Biochemist: The target is the bacterial molybdopterin synthase sulfur carrier subunit: MMSKIRTTIKFFASMKDAIGERERTVLLPEGSNVDYILKDLKNQYPKLAKMIDCSFIALNEEYALKHTLLKEGDSLAIIPPVSGG

The starting antibody Fv, numbered sequentially along each chain, is: VH: EVKLQESGGGLVQPGGSMKLSCVASGFTLGFNFASWVRQSPEKGLEWVAEINGGFPDDATHYAESVKGKFIISRDDSKSRLYLQMNSLRAEDTGIYYCVLQDVLRPDSEYWGQGTSVTVSS VL: DIQLTQSPAFMAASPGEKVTITCSVSSSVSTLFLHWYQQKSETSPKPWIYGTSNLQSGVPVRFSGSGSGTSYSLTISSMEAEDAATYYCQQNQKYPITFGGGTKLEIK

Structural biologist: Every structure and binding outcome here is computed rather than measured.

Biochemist: With H: and L: marking the antibody chains and target residues unprefixed, what does F to W at position H:33 do?

Structural biologist: This CDR-H1 phenylalanine rests against K4 and P29. Tryptophan is predicted to weaken binding. No reliable pose emerges, so excess bulk is only a guess.

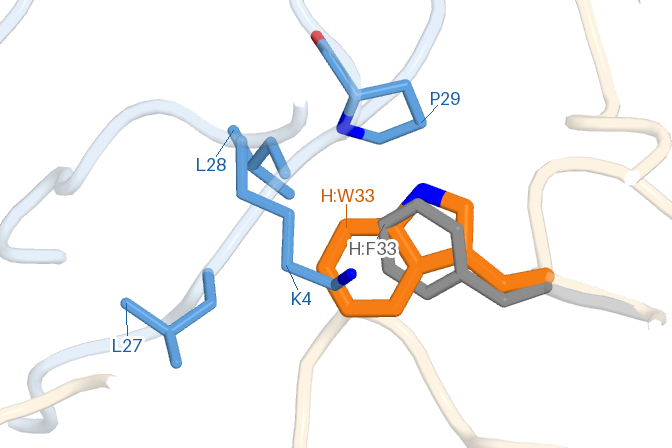
F to W at H:33, overlaid on the earlier pose near K4 and P29, with the old side chain gray, the new orange and target residues blue. These views use one predicted model apiece and draw its polar contacts as dashes; a bond that most other predictions lack is treated as absent in the text.

Biochemist: And D to Y at position H:102, in CDR-H3?

Structural biologist: The aspartate hydrogen-bonds to Q44. The change is predicted to weaken binding. The mutant cannot be placed confidently, but a large ring may be unable to reproduce that bond.

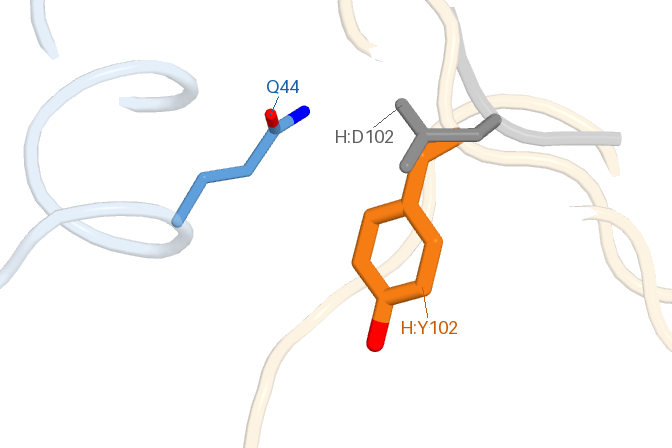
D to Y at H:102, beside Q44.

Biochemist: What about L to I at position H:104?

Structural biologist: This CDR-H3 leucine nestles among V26, D40, L41 and Q44, with a backbone hydrogen bond to R24. Predicted binding weakens, leaving no trustworthy pose. Branching nearer the backbone may fit this spot poorly.

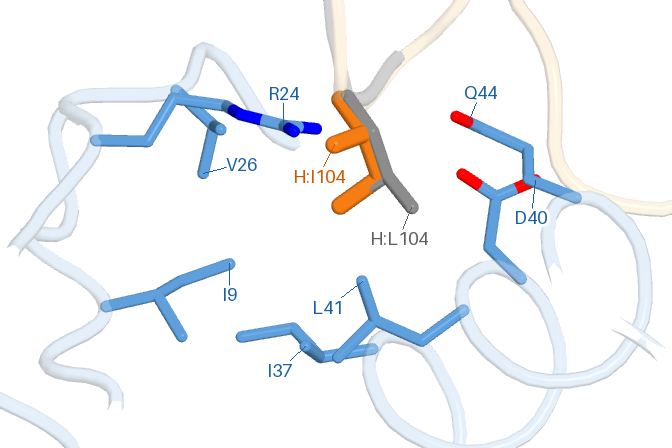
L to I at H:104, among V26, D40, L41 and Q44.

Biochemist: Next door, V to S at position H:103?

Structural biologist: The valine touches L28. Serine is predicted to strengthen binding greatly, and this mutant becomes the incumbent. H:S103 hydrogen-bonds to D40 and pairs backbone to backbone with L27. H:E50 gains a salt bridge to K4, H:F33 reaches L27, and H:F31 meets N43 while losing its backbone bond to Y36. A small polar residue probably lets the loop settle against the target strand while satisfying D40.

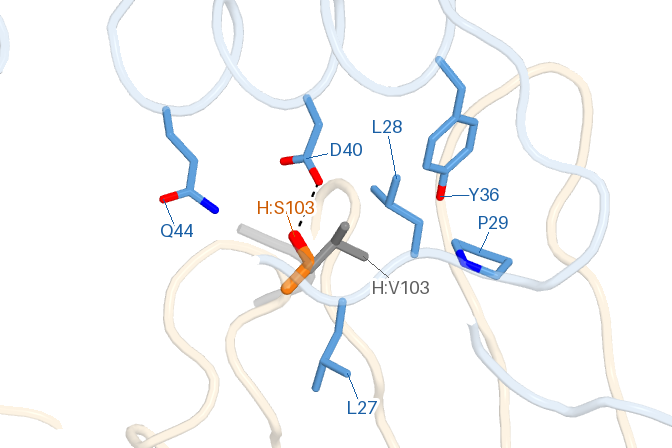
V to S at H:103, with L27, L28 and D40.

Biochemist: How about F to Y at position H:31 with N to P at position H:32?

Structural biologist: In CDR-H1, H:F31 lies on the helical residues Y36, K39, D40 and N43, and H:N32 hydrogen-bonds to Q44. The pair is predicted to weaken binding sharply. Tyrosine regains the backbone bond to Y36 but leaves N43, proline makes no lasting contact, and some packing elsewhere goes. Losing the Q44 bond may matter, though the changes cannot be separated.

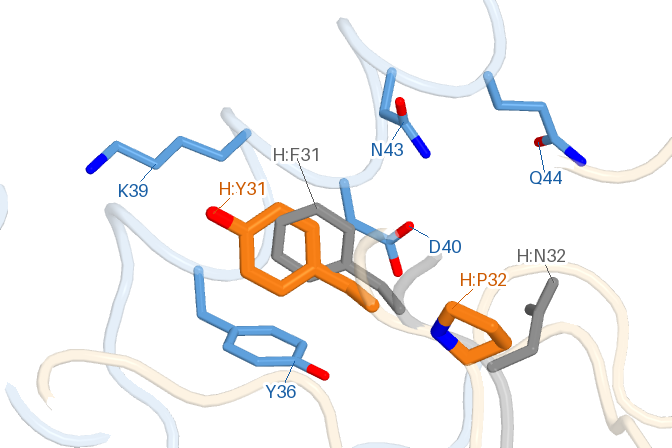
F to Y at H:31 and N to P at H:32, near Y36, N43 and Q44.

Biochemist: And F to L at position H:55?

Structural biologist: That CDR-H2 ring leans on K39. Predicted binding is essentially unchanged, so the incumbent stays. Leucine touches Y36 instead, perhaps an even trade.

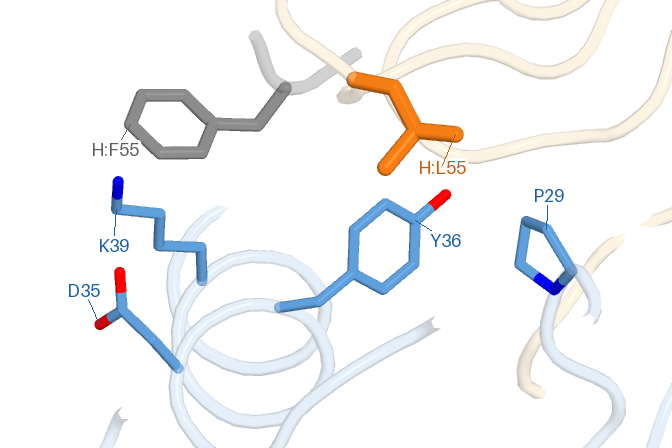
F to L at H:55, near Y36 and K39.

Biochemist: What does a charge reversal do, R to E at position H:105?

Structural biologist: This CDR-H3 arginine forms a salt bridge with E21 but sits near the positive R24. The reversal is predicted to leave binding about level and is not kept. Glutamate only grazes R24. H:S103 adds a bond to L27 and H:P106 meets V26, while H:F55 leaves K39 and H:D102 leaves Q44. Relieved repulsion may offset the lost bridge.

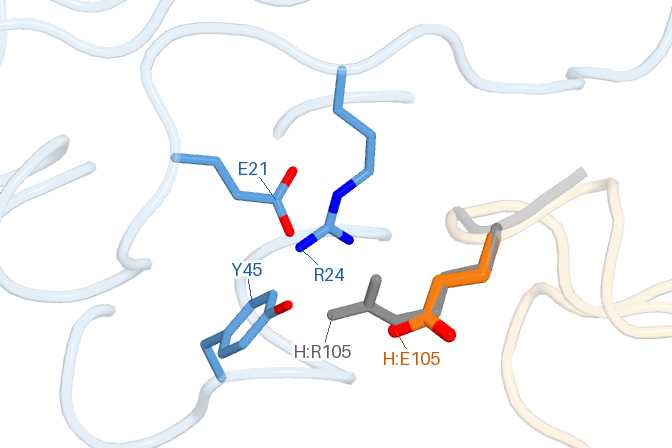
R to E at H:105, with E21 and R24.

Biochemist: Take S to A at position H:103 with K to A at position L:94.

Structural biologist: The serine bonds to L27 and D40, and the CDR-L3 lysine lies along M1 and M2. Modelled binding weakens greatly, with no dependable pose. Alanine lacks the hydroxyl for D40, but either truncation could be responsible.

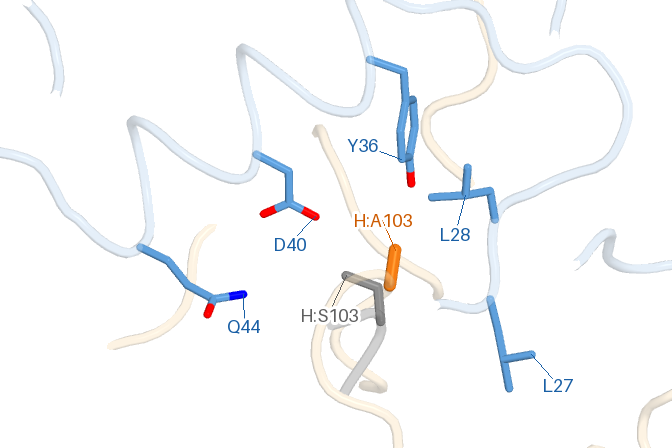
S to A at H:103, near L27 and D40.

Biochemist: And S to T at position H:103 with Y to L at position L:95?

Structural biologist: The serine holds L27 and D40, while the CDR-L3 tyrosine touches S3 and pairs with M1's backbone. These changes are predicted to weaken binding substantially. Both replacements keep those contacts, and H:F31 and H:F55 gain contacts with Y36. However, the bridge from H:E50 to K4 disappears, as does packing by H:Q101 on L27 and L:F33 on I5. Either change might shift how the antibody sits.

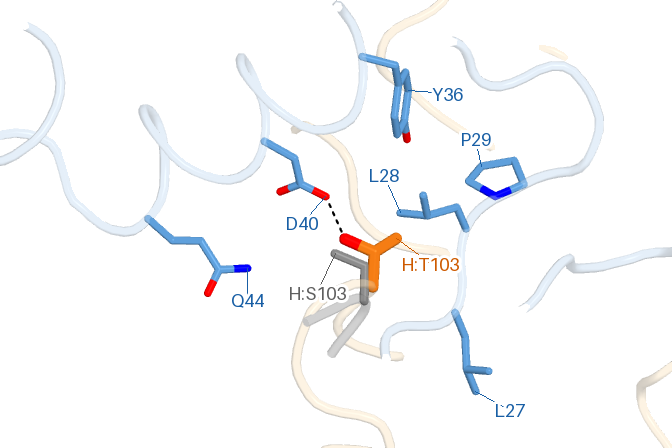
S to T at H:103, near L27 and D40.

Biochemist: What about F to M at position H:33?

Structural biologist: In the incumbent, the ring contacts K4, L27, L28 and P29. Methionine is predicted to weaken binding severely. Its placement is uncertain, but a flexible chain may be a poor substitute for a flat ring.

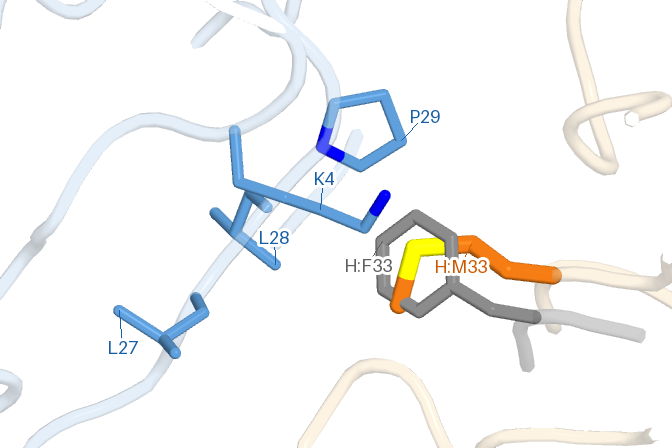
F to M at H:33, with K4, L27, L28 and P29.

Biochemist: Then F to Y at position H:33?

Structural biologist: The phenylalanine has those same neighbours. Adding a hydroxyl is predicted to weaken binding greatly. Without a credible pose, I can only suggest that it lacks room or a partner.

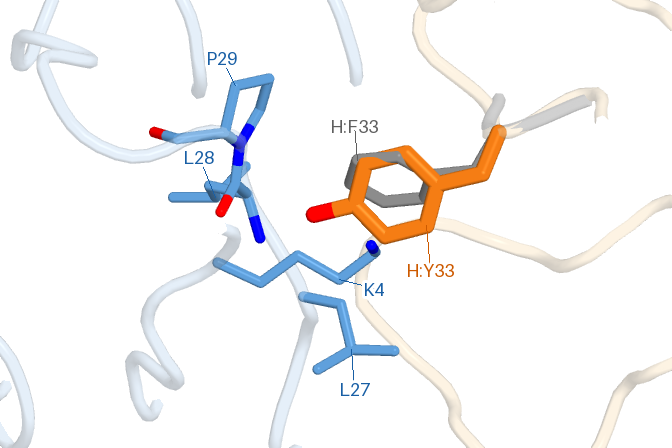
F to Y at H:33, overlaid on the earlier pose by K4, L27, L28 and P29.

Biochemist: How do G to R at position H:53 and K to R at position L:94 fare together?

Structural biologist: The CDR-H2 glycine makes a backbone hydrogen bond to Y36, and the lysine touches M1 and M2. Binding is predicted to weaken. H:R53 keeps that bond, but L:R94 retains only M1. H:F31 loses Y36, K39 and D40, although H:N32 gains D40 and H:F55 gains Y36. Bulk at H:53 might displace H:F31, but neither change is isolated.

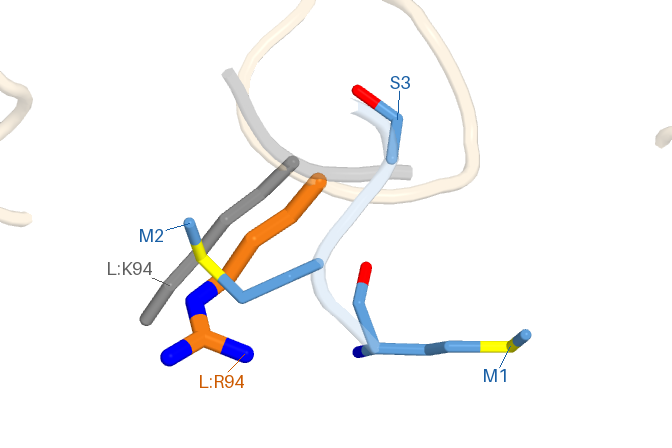
K to R at L:94, beside M1, M2 and S3.

Biochemist: What does F to L at position H:33 do?

Structural biologist: The phenylalanine sits against K4, L27, L28 and P29. Leucine is predicted to weaken binding sharply. The mutant has no convincing pose, but with larger rings and non-aromatic chains both faring worse, this site probably suits phenylalanine's particular size and flat shape.

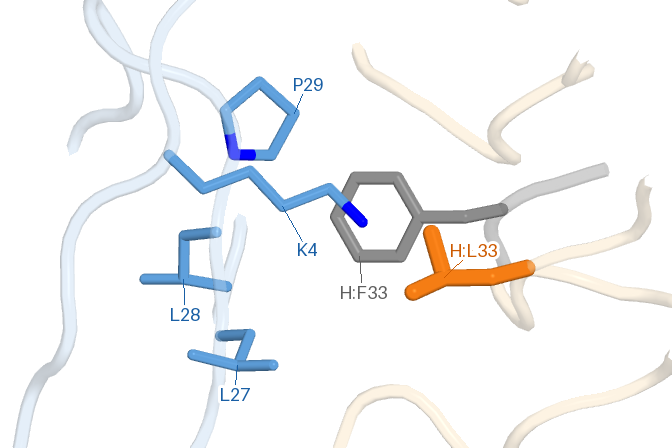
F to L at H:33, with K4, L27, L28 and P29.

Biochemist: And R to P at position H:105, again with K to R at position L:94?

Structural biologist: H:R105 pairs with E21 near R24, and L:K94 covers M1 and M2. The prediction is a large weakening of binding, with no settled pose. Proline would remove the salt bridge and might distort CDR-H3, though the light-chain change could contribute.

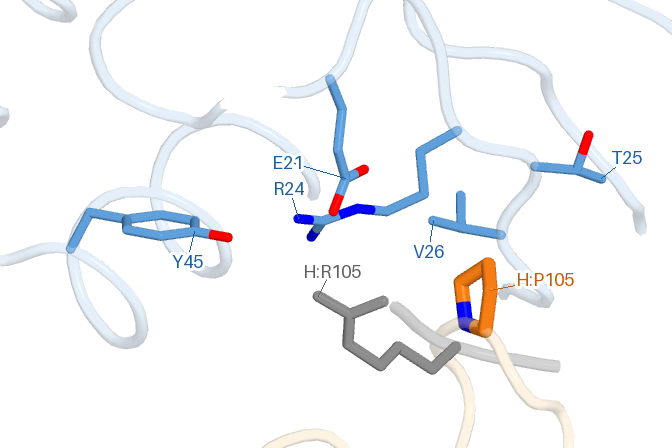
R to P at H:105, near E21 and R24.

Biochemist: What happens with L to G at position L:32?

Structural biologist: This CDR-L1 leucine presses against R6 and makes a backbone hydrogen bond to it. Glycine is predicted to strengthen binding greatly, giving a new incumbent. It scarcely reaches R6, and H:N52 loses P29, so the contacts do not explain the gain.

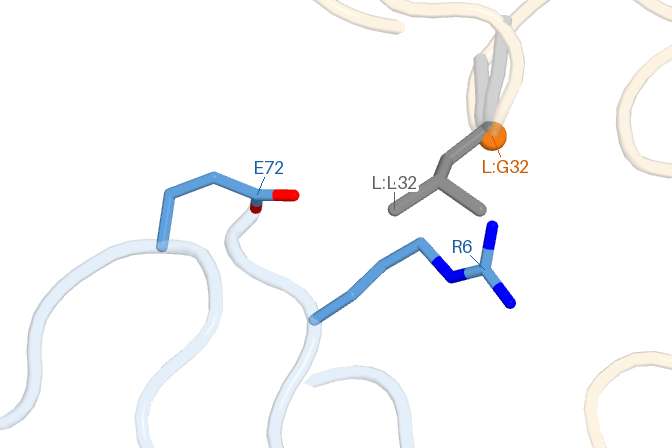
L to G at L:32, near R6 and E72.

Biochemist: And S to D at position H:108 with K to Y at position L:94?

Structural biologist: The CDR-H3 serine has no persistent target contact, and the lysine touches M1 and M2. Together the changes are predicted to strengthen binding, and both join the incumbent. H:D108 also lacks a steady partner, while L:Y94 covers both methionines. H:S103 adds a bond to L27's backbone and H:P106 trades T25 for V26, while H:Q101 leaves L27 and H:D102 leaves Q44. An aromatic ring plausibly suits methionines, but neither change can take sole credit.

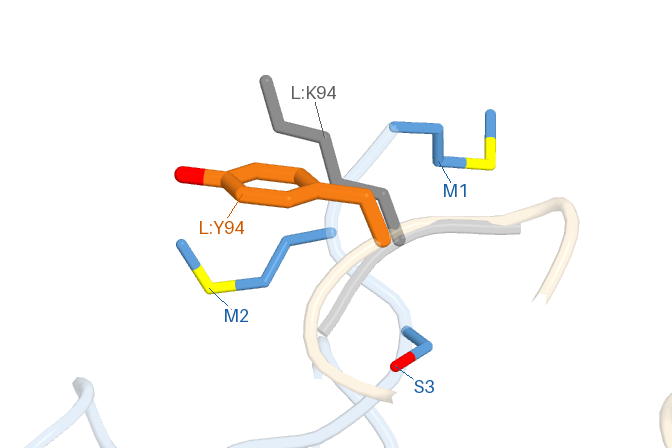
K to Y at L:94, beside M1, M2 and S3.

Biochemist: What of F to Q at position H:31 with S to K at position H:103?

Structural biologist: The ring spans Y36, K39, D40 and N43, and the serine bonds to L27 and D40. This pair is predicted to weaken binding greatly. Glutamine keeps only N43. Lysine retains the L27 backbone pairing, touches P29, hydrogen-bonds to Y36 and forms a salt bridge with D40. Lost aromatic packing or the cost of confining lysine may outweigh those additions.

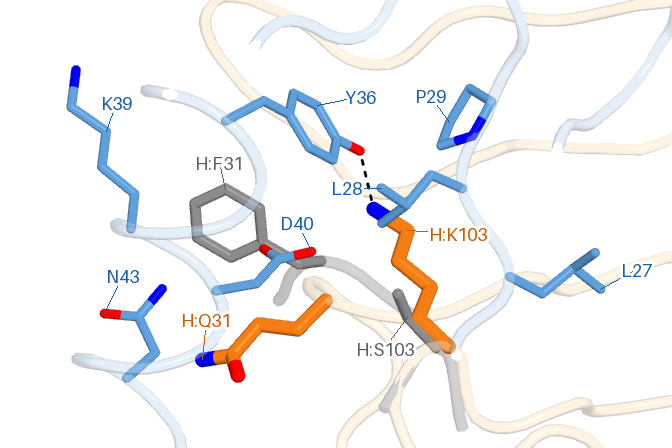
F to Q at H:31 and S to K at H:103, with L27, Y36, D40 and N43.

Biochemist: Which design comes out best?

Structural biologist: The one carrying H:S103, H:D108, L:G32 and L:Y94, predicted to bind far more strongly than the start: VH: EVKLQESGGGLVQPGGSMKLSCVASGFTLGFNFASWVRQSPEKGLEWVAEINGGFPDDATHYAESVKGKFIISRDDSKSRLYLQMNSLRAEDTGIYYCVLQDSLRPDDEYWGQGTSVTVSS VL: DIQLTQSPAFMAASPGEKVTITCSVSSSVSTGFLHWYQQKSETSPKPWIYGTSNLQSGVPVRFSGSGSGTSYSLTISSMEAEDAATYYCQQNQYYPITFGGGTKLEIK

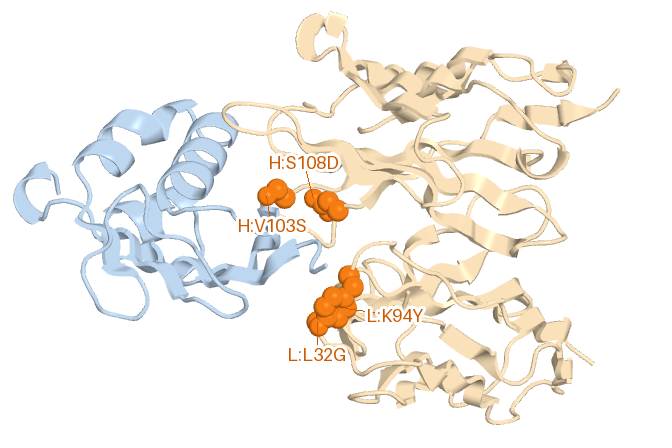
The final complex, with the target pale blue, the binder pale orange and the changed side chains as orange spheres.

Biochemist: So what does this target want?

Structural biologist: The predictions favor a small hydrogen-bonding serine at H:103 for L27 and D40, beside leucine at H:104 between strand and helix. They favor phenylalanine at H:33 over tryptophan, tyrosine, methionine or leucine, and glycine over leucine at L:32. Paired changes suggest, less firmly, keeping phenylalanine at H:31 on the helix and tyrosines at L:94 and L:95 along the target's N-terminus. H:55 and H:105 tolerate some variation. The models argue against isoleucine at H:104, tyrosine at H:102 and, tentatively, proline at H:32 or H:105.